Substitutions in a minibinder designed against bacterial ribonuclease P protein component

Target sequence: MDSHAESQSDKKFVYRRRHRLSGGAQFAAVFEAKLRKSRGVITVFLLATEHDEHRLGLSVGRRVGNAVVRGRFKRMMREVFRHQRTEFPVPNAGGAYDIVITTRKHDALSVEEYSKLVVEAVEAAHRIHEKRAGR

Starting binder sequence: VSNSSDSAWQRILERMREYLLKRGGSTEFLDRDSGESYRLSAEEVSSGKMPQDELLMAIRLFLQRIEEEQ

A model of the two together, with the target as the first chain:
């Protein structure tokens, strides 16, 4: 397989370390921004940043299900992020969002169903962000 | 090699601990998105034994609660 083809594929539909929130402080900063929207079983929290790419954090408590259920949900959210990363809105002033996804106990959905909910929630939170910035 | 993000995280944890101690050491938090209630205690938050996902949920609920109280 040509290494150039692999590199191009990795650029558009990837979820790498730089796209991960990876510390309690990063998660807390997103929660403290108070920019939260829910669609169905999905809740997203956004924080506008000066970074040039969106980042994803996942917070899935034990009441959501056992380790298999929680693992599947996390994998599905990473899949959604990989496909939507370049299509999510960015703050109008520039930068990108840190995005934390949470959920509640629910029967598993398809990746397509999850994608719709996540995209709608992110777009809704983005609209609130722009209202606050517009003041 | 100190890290200011570690300090911010420790300050939030201490605020939550103090909040819980003022309420007899534990209180219930309503998760507005699930409709479920969680009882969280200063002991478990301070224990160092809480799994990361549970601690992140606890901090989320705490931050929601203090916002609602404003």
């Amino acid at each position: 397989m040509d290494s150039h083809a692999e590199s191009q594929s990795d650029k558009k539909f990837v979820y790498r370390r730089r796209h991960r929130l990876s510390g309690g402080a990063q998660f807390a900063a997103v929660f403290e921004a108070k920019l939260r929207k829910s669609r169905g079983v999905i809740t997203v929290f956004l924080l506008a940043t000066e970074h040039d790419e969106h980042r994803l954090g996942l917070s899935v408590g034990r009441r959501v299900g056992n380790a298999v259920v929680r693992g599947r949900f996390k994998r599905m959210m990473r899949e959604v992020f990989r496909h939507q990363r370049t299509e999510f809105p960015v703050p109008n002033a520039g930068g990108a969002y840190d995005i934390v996804i949470t959920t509640r106990k629910h029967d598993a959905l398809s990746v397509e169903e999850y994608s719709k909910l996540v995209v709608e929630a992110v777009e809704a939170a983005h609209r609130i962000h722009e209202k606050r910035a517009g003041r | 090699v100190s890290n200011s993000s570690d300090s911010a995280w420790q300050r939030i944890l201490e605020r939550m601990r103090e909040y819980l101690l003022k309420r007899g050491g534990s209180t219930e938090f309503l998760d507005r998105d699930s409709g479920e209630s969680y009882r969280l205690s200063a002991e478990e938050v301070s224990s160092g034994k809480m799994p990361q996902d549970e601690l992140l949920m606890a901090i989320r609920l705490f931050l929601q609660r203090i916002e609602e109280e404003q």

All structures were computed rather than measured, so every effect on binding is a prediction.

1. The first binder mutant combined Trp9→Phe and Glu54→Asp. Trp9, in helix 1, had packed against target Gly24, Ala25 and Ala28, while Glu54, in helix 3, had formed a salt bridge and a backbone hydrogen bond with target Arg62. The pair was expected to weaken binding and was discarded. Phe9 no longer reached Ala28, and Asp54 kept the hydrogen bond but lost the bridge. Shorter reach at either site may have been responsible.

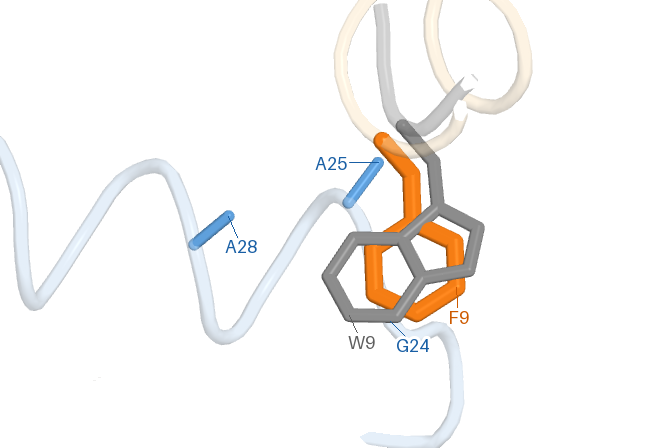
Trp9→Phe beside target Gly24, Ala25 and Ala28, with the old side chain gray, the new one orange and target residues blue. The close-ups each come from a single predicted structure, whose polar contacts are dashed; the text follows the consensus of the predictions, so the two can differ.

2. Asp53→Leu and Glu67→Tyr both altered helix 3. Asp53 had packed on target Val60, hydrogen-bonded to its backbone and formed a salt bridge with target Lys74; Glu67 had rested on target Lys34. Predicted binding fell far below that of the starting sequence, which remained the working design. No reliable bound arrangement emerged. Leucine can form neither of aspartate's polar interactions, which offered one explanation.

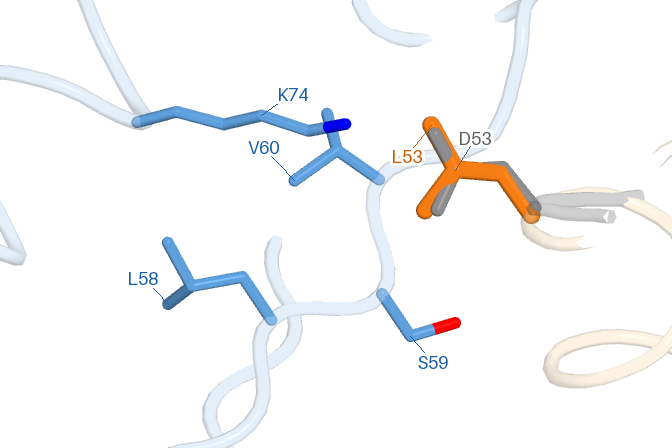
Asp53→Leu, overlaid on the earlier pose, near target Val60 and Lys74.

3. Ser5→Met, in helix 1, accompanied Glu67→Gln. Ser5 had only grazed target Ala25, and Glu67 had lain against target Lys34. Versus the working design, this mutant was predicted to bind worse. Met5 found no lasting partner, Gln67 stayed on Lys34, and binder Leu56 gained contact with target Ser59. Removing a negative charge near the lysine may have contributed.

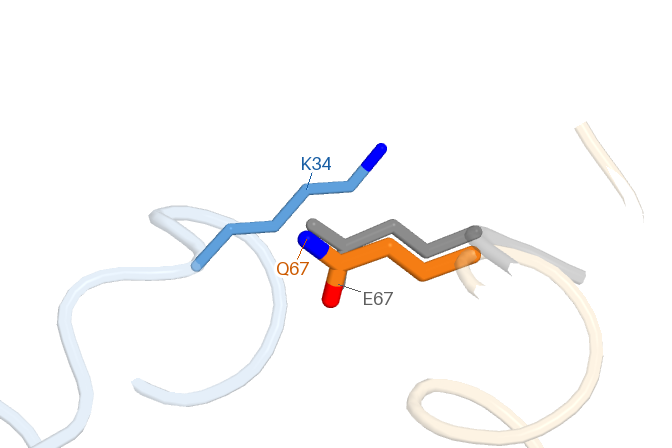
Glu67→Gln beside target Lys34.

4. Arg32→Tyr changed a loop residue with no stable target contact, and Asp53→Trp replaced the partner of target Val60 and Lys74. Together they were expected to weaken binding greatly. The complex could not be modeled with confidence. A bulky, neutral indole was probably a poor replacement for a small carboxylate beside a lysine.

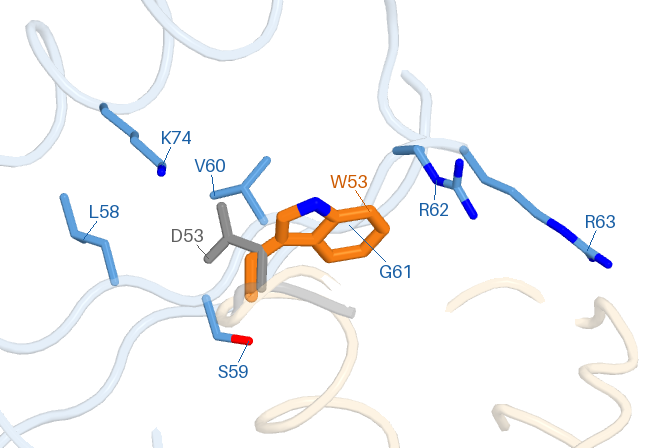
Asp53→Trp, overlaid on the earlier pose, near target Val60, Arg62 and Lys74.

5. Asp53→Trp was next paired with Leu56→Thr. Asp53 had engaged target Val60 and Lys74, and Leu56, a turn along helix 3, had packed on target Phe27. The computed result was a large loss relative to the working design. The binder's placement was again uncertain. Besides the missing charge, the smaller, polar threonine may have covered Phe27 less well.

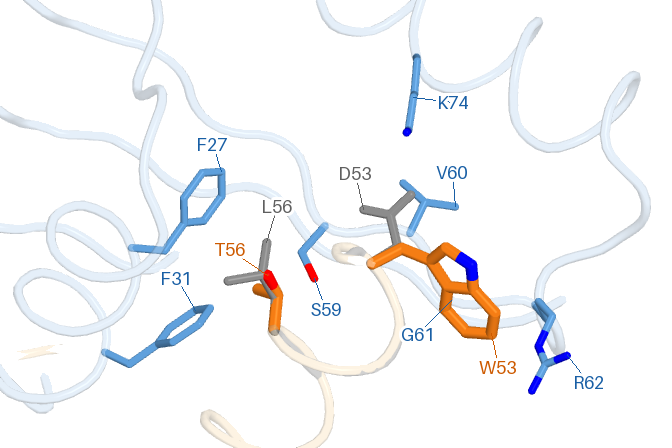
Asp53→Trp and Leu56→Thr, overlaid on the earlier pose, near target Phe27, Val60 and Lys74.

6. Glu54→Asp returned alongside Leu63→Tyr. Glu54 had bridged to target Arg62, and Leu63, in helix 3, had touched only target Glu32. Predicted binding was about equal to that of the working design, which was retained. Asp54 kept the salt bridge this time, Tyr63 spread across target Ala28, Phe31 and Glu32, and binder Ile59 reached Ala28. These gains may have been offset elsewhere, as binder Ser34 left target Arg104 and binder Asp53 lost its hydrogen bond to target Val60.

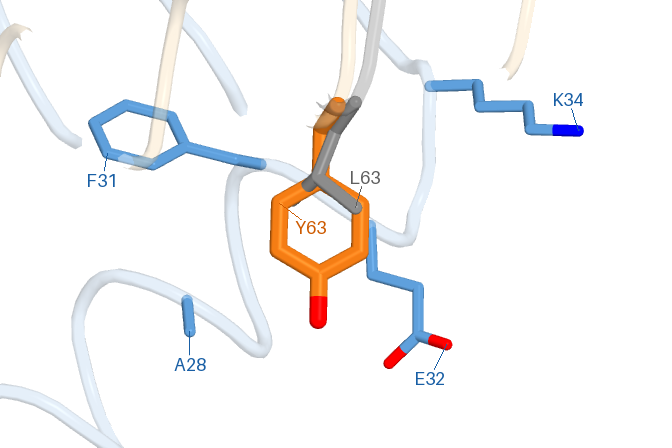
Leu63→Tyr beside target Ala28, Phe31, Glu32 and Lys34.

7. Arg32→Gln and Asp53→Met replaced, respectively, a loop residue without a persistent partner and the acid facing target Val60 and Lys74. The mutant was expected to bind much more weakly, and it gave no dependable pose. Even flexible methionine did not stand in for aspartate, suggesting that charge mattered as well as shape.

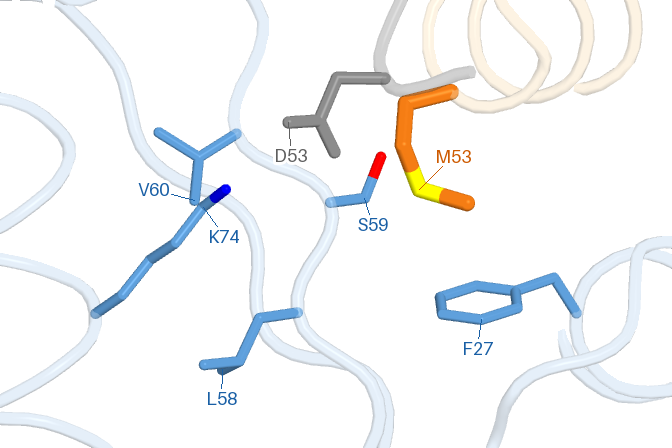
Asp53→Met near target Phe27, Val60 and Lys74.

8. Arg32→Glu was combined with Tyr38→Trp in strand 2. Arg32 had made no consistent contact, whereas Tyr38 had packed on target Arg63. Modeled binding showed a large loss against the working design. Glu32 of the binder remained unengaged, Trp38 still lay on Arg63, and binder Leu56 picked up target Ser59. These contacts did not explain the decline.

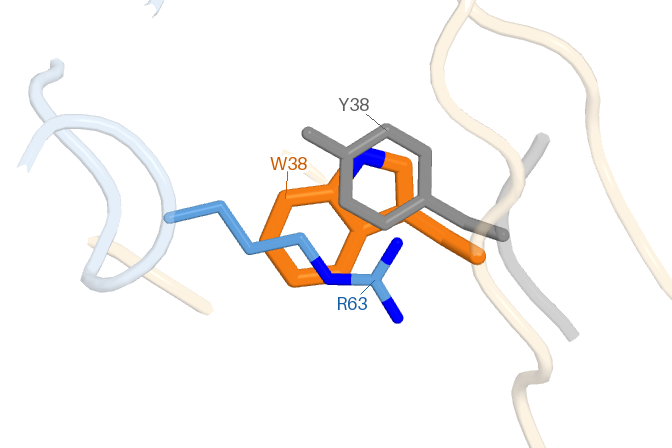
Tyr38→Trp beside target Arg63.

9. Ile12→Lys, in helix 1, was tested with Glu54→Gln. Ile12 had brushed target Ala28 and Glu32, and Glu54 had paired with target Arg62. The mutant was predicted to bind about as well as the working design and was not adopted. Lys12 packed on Ala28 and Glu32 and formed a salt bridge with the latter. Gln54 hydrogen-bonded to Arg62 without a bridge, and binder Asp53 lost its hydrogen bond to target Val60. One ion pair may have compensated for the other.

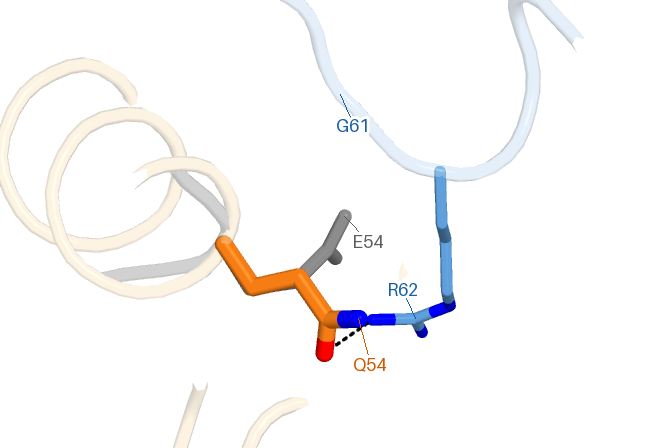
Glu54→Gln beside target Gly61 and Arg62.

10. Ser34→Trp altered a loop residue that had rested on target Arg104, and Asp53→Tyr altered the contact with target Val60 and Lys74. These substitutions were expected to weaken binding sharply. No trustworthy complex was obtained. Loss of the aspartate was the likely cause, although tryptophan could also have crowded the loop.

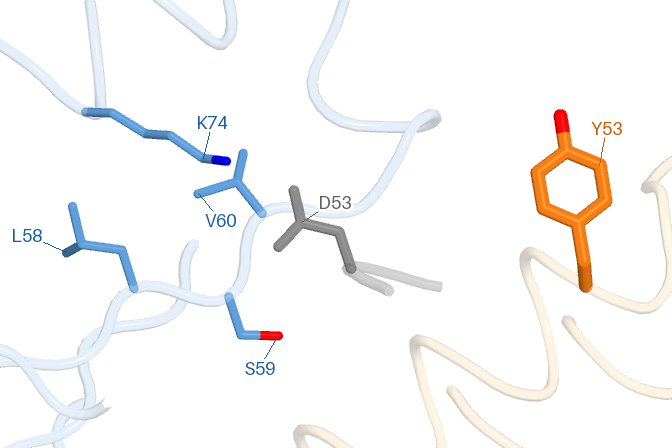
Asp53→Tyr, overlaid on the earlier pose, near target Val60 and Lys74.

11. Ser37→Thr, in strand 2, accompanied Leu63→Phe. Ser37 had formed a backbone hydrogen bond with target Arg63, and Leu63 had packed on target Glu32. The computed outcome was a gain, and this mutant became the working design. Thr37 preserved the hydrogen bond, Phe63 covered target Ala28 as well as Glu32, and binder Ile59 also reached Ala28. The ring plausibly broadened packing on the target helix, while β-branched threonine may have steadied the strand; their contributions were not separated.

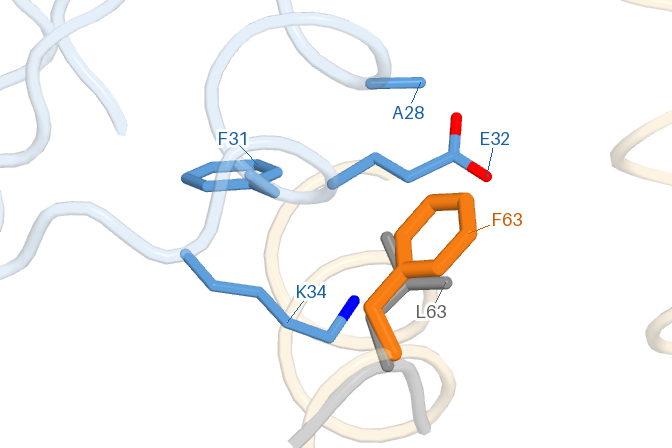
Leu63→Phe beside target Ala28, Phe31, Glu32 and Lys34.

12. Asp53→Tyr and Glu67→Tyr were introduced into this new background, where Asp53 had engaged target Val60 and Lys74 and Glu67 had touched target Lys34. Versus the working design, the mutant was predicted to bind far worse. Tyr67 still packed on Lys34, but Tyr53 scarcely met Val60 and made neither the hydrogen bond nor the salt bridge. This pointed to position 53 as the likelier source of the loss.

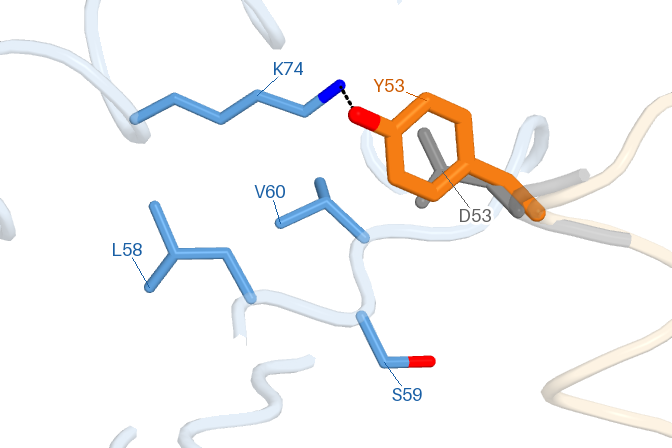
Asp53→Tyr near target Val60 and Lys74.

13. Asp33→Tyr and Glu36→Lys replaced two acids. Asp33, in a loop, had bridged to target Arg36 and packed on target Thr43; Glu36, in strand 2, had bridged to target Arg63. The pair was expected to weaken binding severely. Modeling did not settle on a pose. Neither replacement could form a salt bridge with arginine, and the new lysine was probably repelled by Arg63.

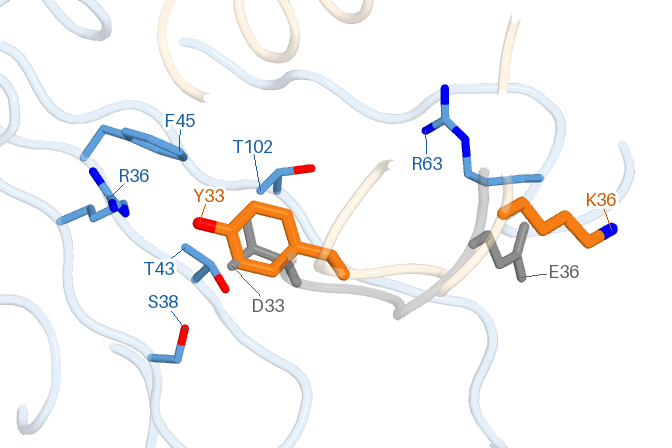
Asp33→Tyr and Glu36→Lys near target Arg36, Thr43 and Arg63.

14. Ser34→Asp was paired with Thr37→Phe. Ser34 had touched target Arg104, and Thr37 had made the backbone hydrogen bond to target Arg63. Predicted binding dropped far below that of the working design. Without a credible bound structure, the cause remained unclear. An acid near Arg104 was chemically reasonable, but it might have altered the loop, or the phenyl ring might have disturbed the strand.

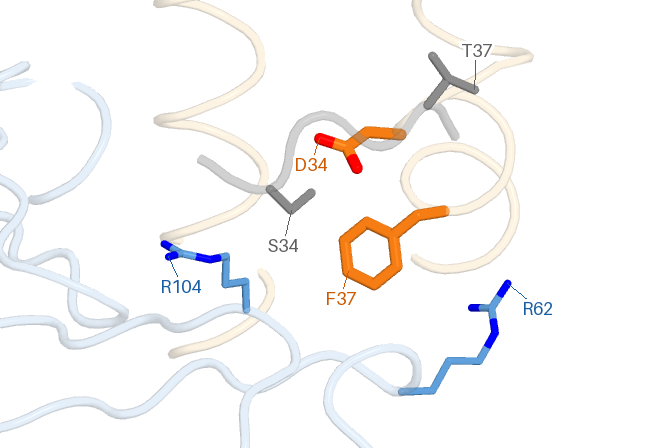
Thr37→Phe and Ser34→Asp, overlaid on the earlier pose, near target Arg62 and Arg104.

15. Ile59→Thr and Arg60→Lys changed neighbors in helix 3. Ile59 had packed on target Ala28, and Arg60 on target Phe31 and Phe45. The mutant was predicted to bind better and became the working design. Thr59 touched both Ala28 and Phe31, Lys60 retained both phenylalanines, and binder Ile12 settled on Ala28. Slimmer side chains may have allowed a closer fit. The gain came despite the loss of binder Arg15's salt bridge with target Glu32 and binder Asp53's hydrogen bond to target Val60.

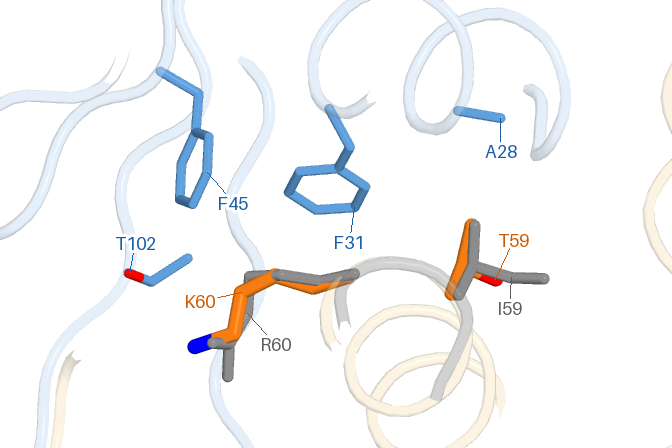
Arg60→Lys and Ile59→Thr beside target Ala28, Phe31 and Phe45.

16. Val45→Ile, in helix 2, and Gln52→Phe, in helix 3, replaced residues that had no regular target contact. They were expected to leave binding about as it was, and neither was kept. Ile45 remained unengaged, while Phe52 packed on target Gly24 and Phe27. Binder Arg15 regained its bridge to target Glu32, and binder Leu56 touched target Ser59. However, binder Arg32 approached target Arg36, and this repulsion may have canceled the gains.

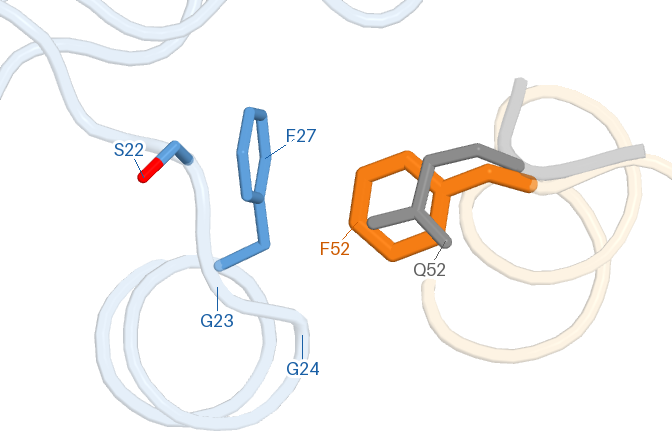
Gln52→Phe beside target Gly24 and Phe27.

17. Glu54→Gln was combined with Phe63→Met. Glu54 had held target Arg62 through a salt bridge and a backbone hydrogen bond, and Phe63 had by now covered target Ala28, Phe31 and Glu32. The computed result was a large loss relative to the working design. Gln54 merely packed on Arg62, and Met63 touched only Glu32. Binder Glu36 gained packing on target Arg63, but binder Ile12 and Asp53 lost theirs on target Ala28 and Val60. Because Gln54 had been tolerated alongside Lys12, losing the ring probably contributed.

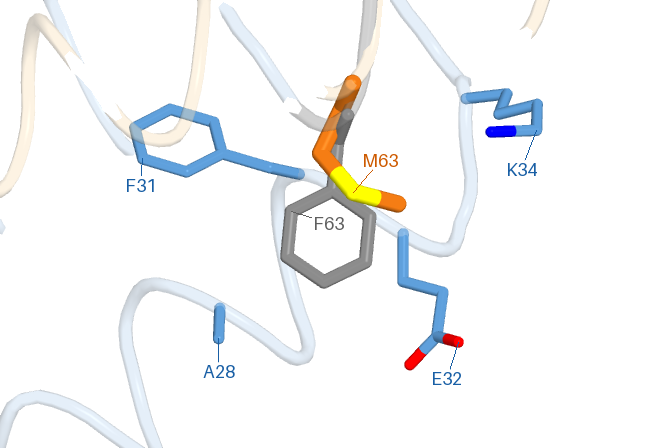
Phe63→Met beside target Ala28, Phe31, Glu32 and Lys34.

The best design was mutant 15, which carried Ser37→Thr, Ile59→Thr, Arg60→Lys and Leu63→Phe. Its interface was modeled with confidence, and its predicted binding was far better than that of the starting design.

Final binder sequence: VSNSSDSAWQRILERMREYLLKRGGSTEFLDRDSGETYRLSAEEVSSGKMPQDELLMATKLFFQRIEEEQ

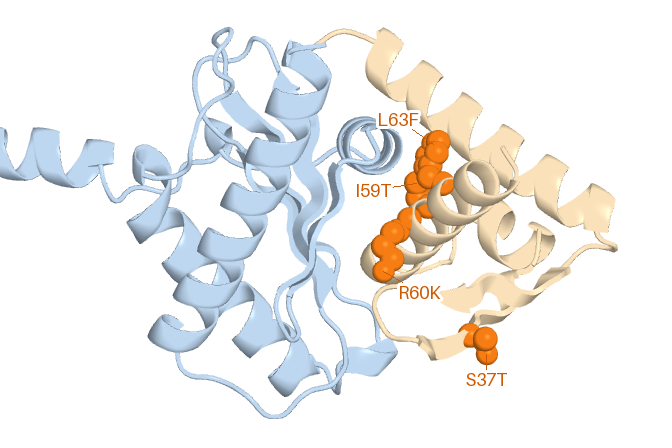
The final complex, with the target pale blue, the binder pale orange and side chains that differ from the start as orange spheres.

Overall, the predictions favored acidic binder residues opposite the target's basic ones: Asp53 at Lys74, Asp33 at Arg36, Glu36 at Arg63 and Glu54 at Arg62. The evidence was strongest for Asp53, since every mutant replacing it lost heavily in predicted binding, although each carried a second substitution. Its hydrogen bond to target Val60 appeared dispensable, and position 54 sometimes tolerated aspartate or glutamine.

The predictions also favored close packing on the target surface formed by Gly24, Ala25, Phe27, Ala28, Phe31 and Phe45. This came from aromatic binder residues at 9 and 63, aliphatic Ile12 and Leu56, compact Thr59 and the long side chain of Lys60. In strand 2, serine or threonine at 37 and tyrosine at 38 suited target Arg63. They disfavored hydrophobic or aromatic residues at 53, removal of the acids at 33 and 36 together and, less certainly, larger rings at 34, 37 or 38. Extra contacts alone did not ensure a predicted gain.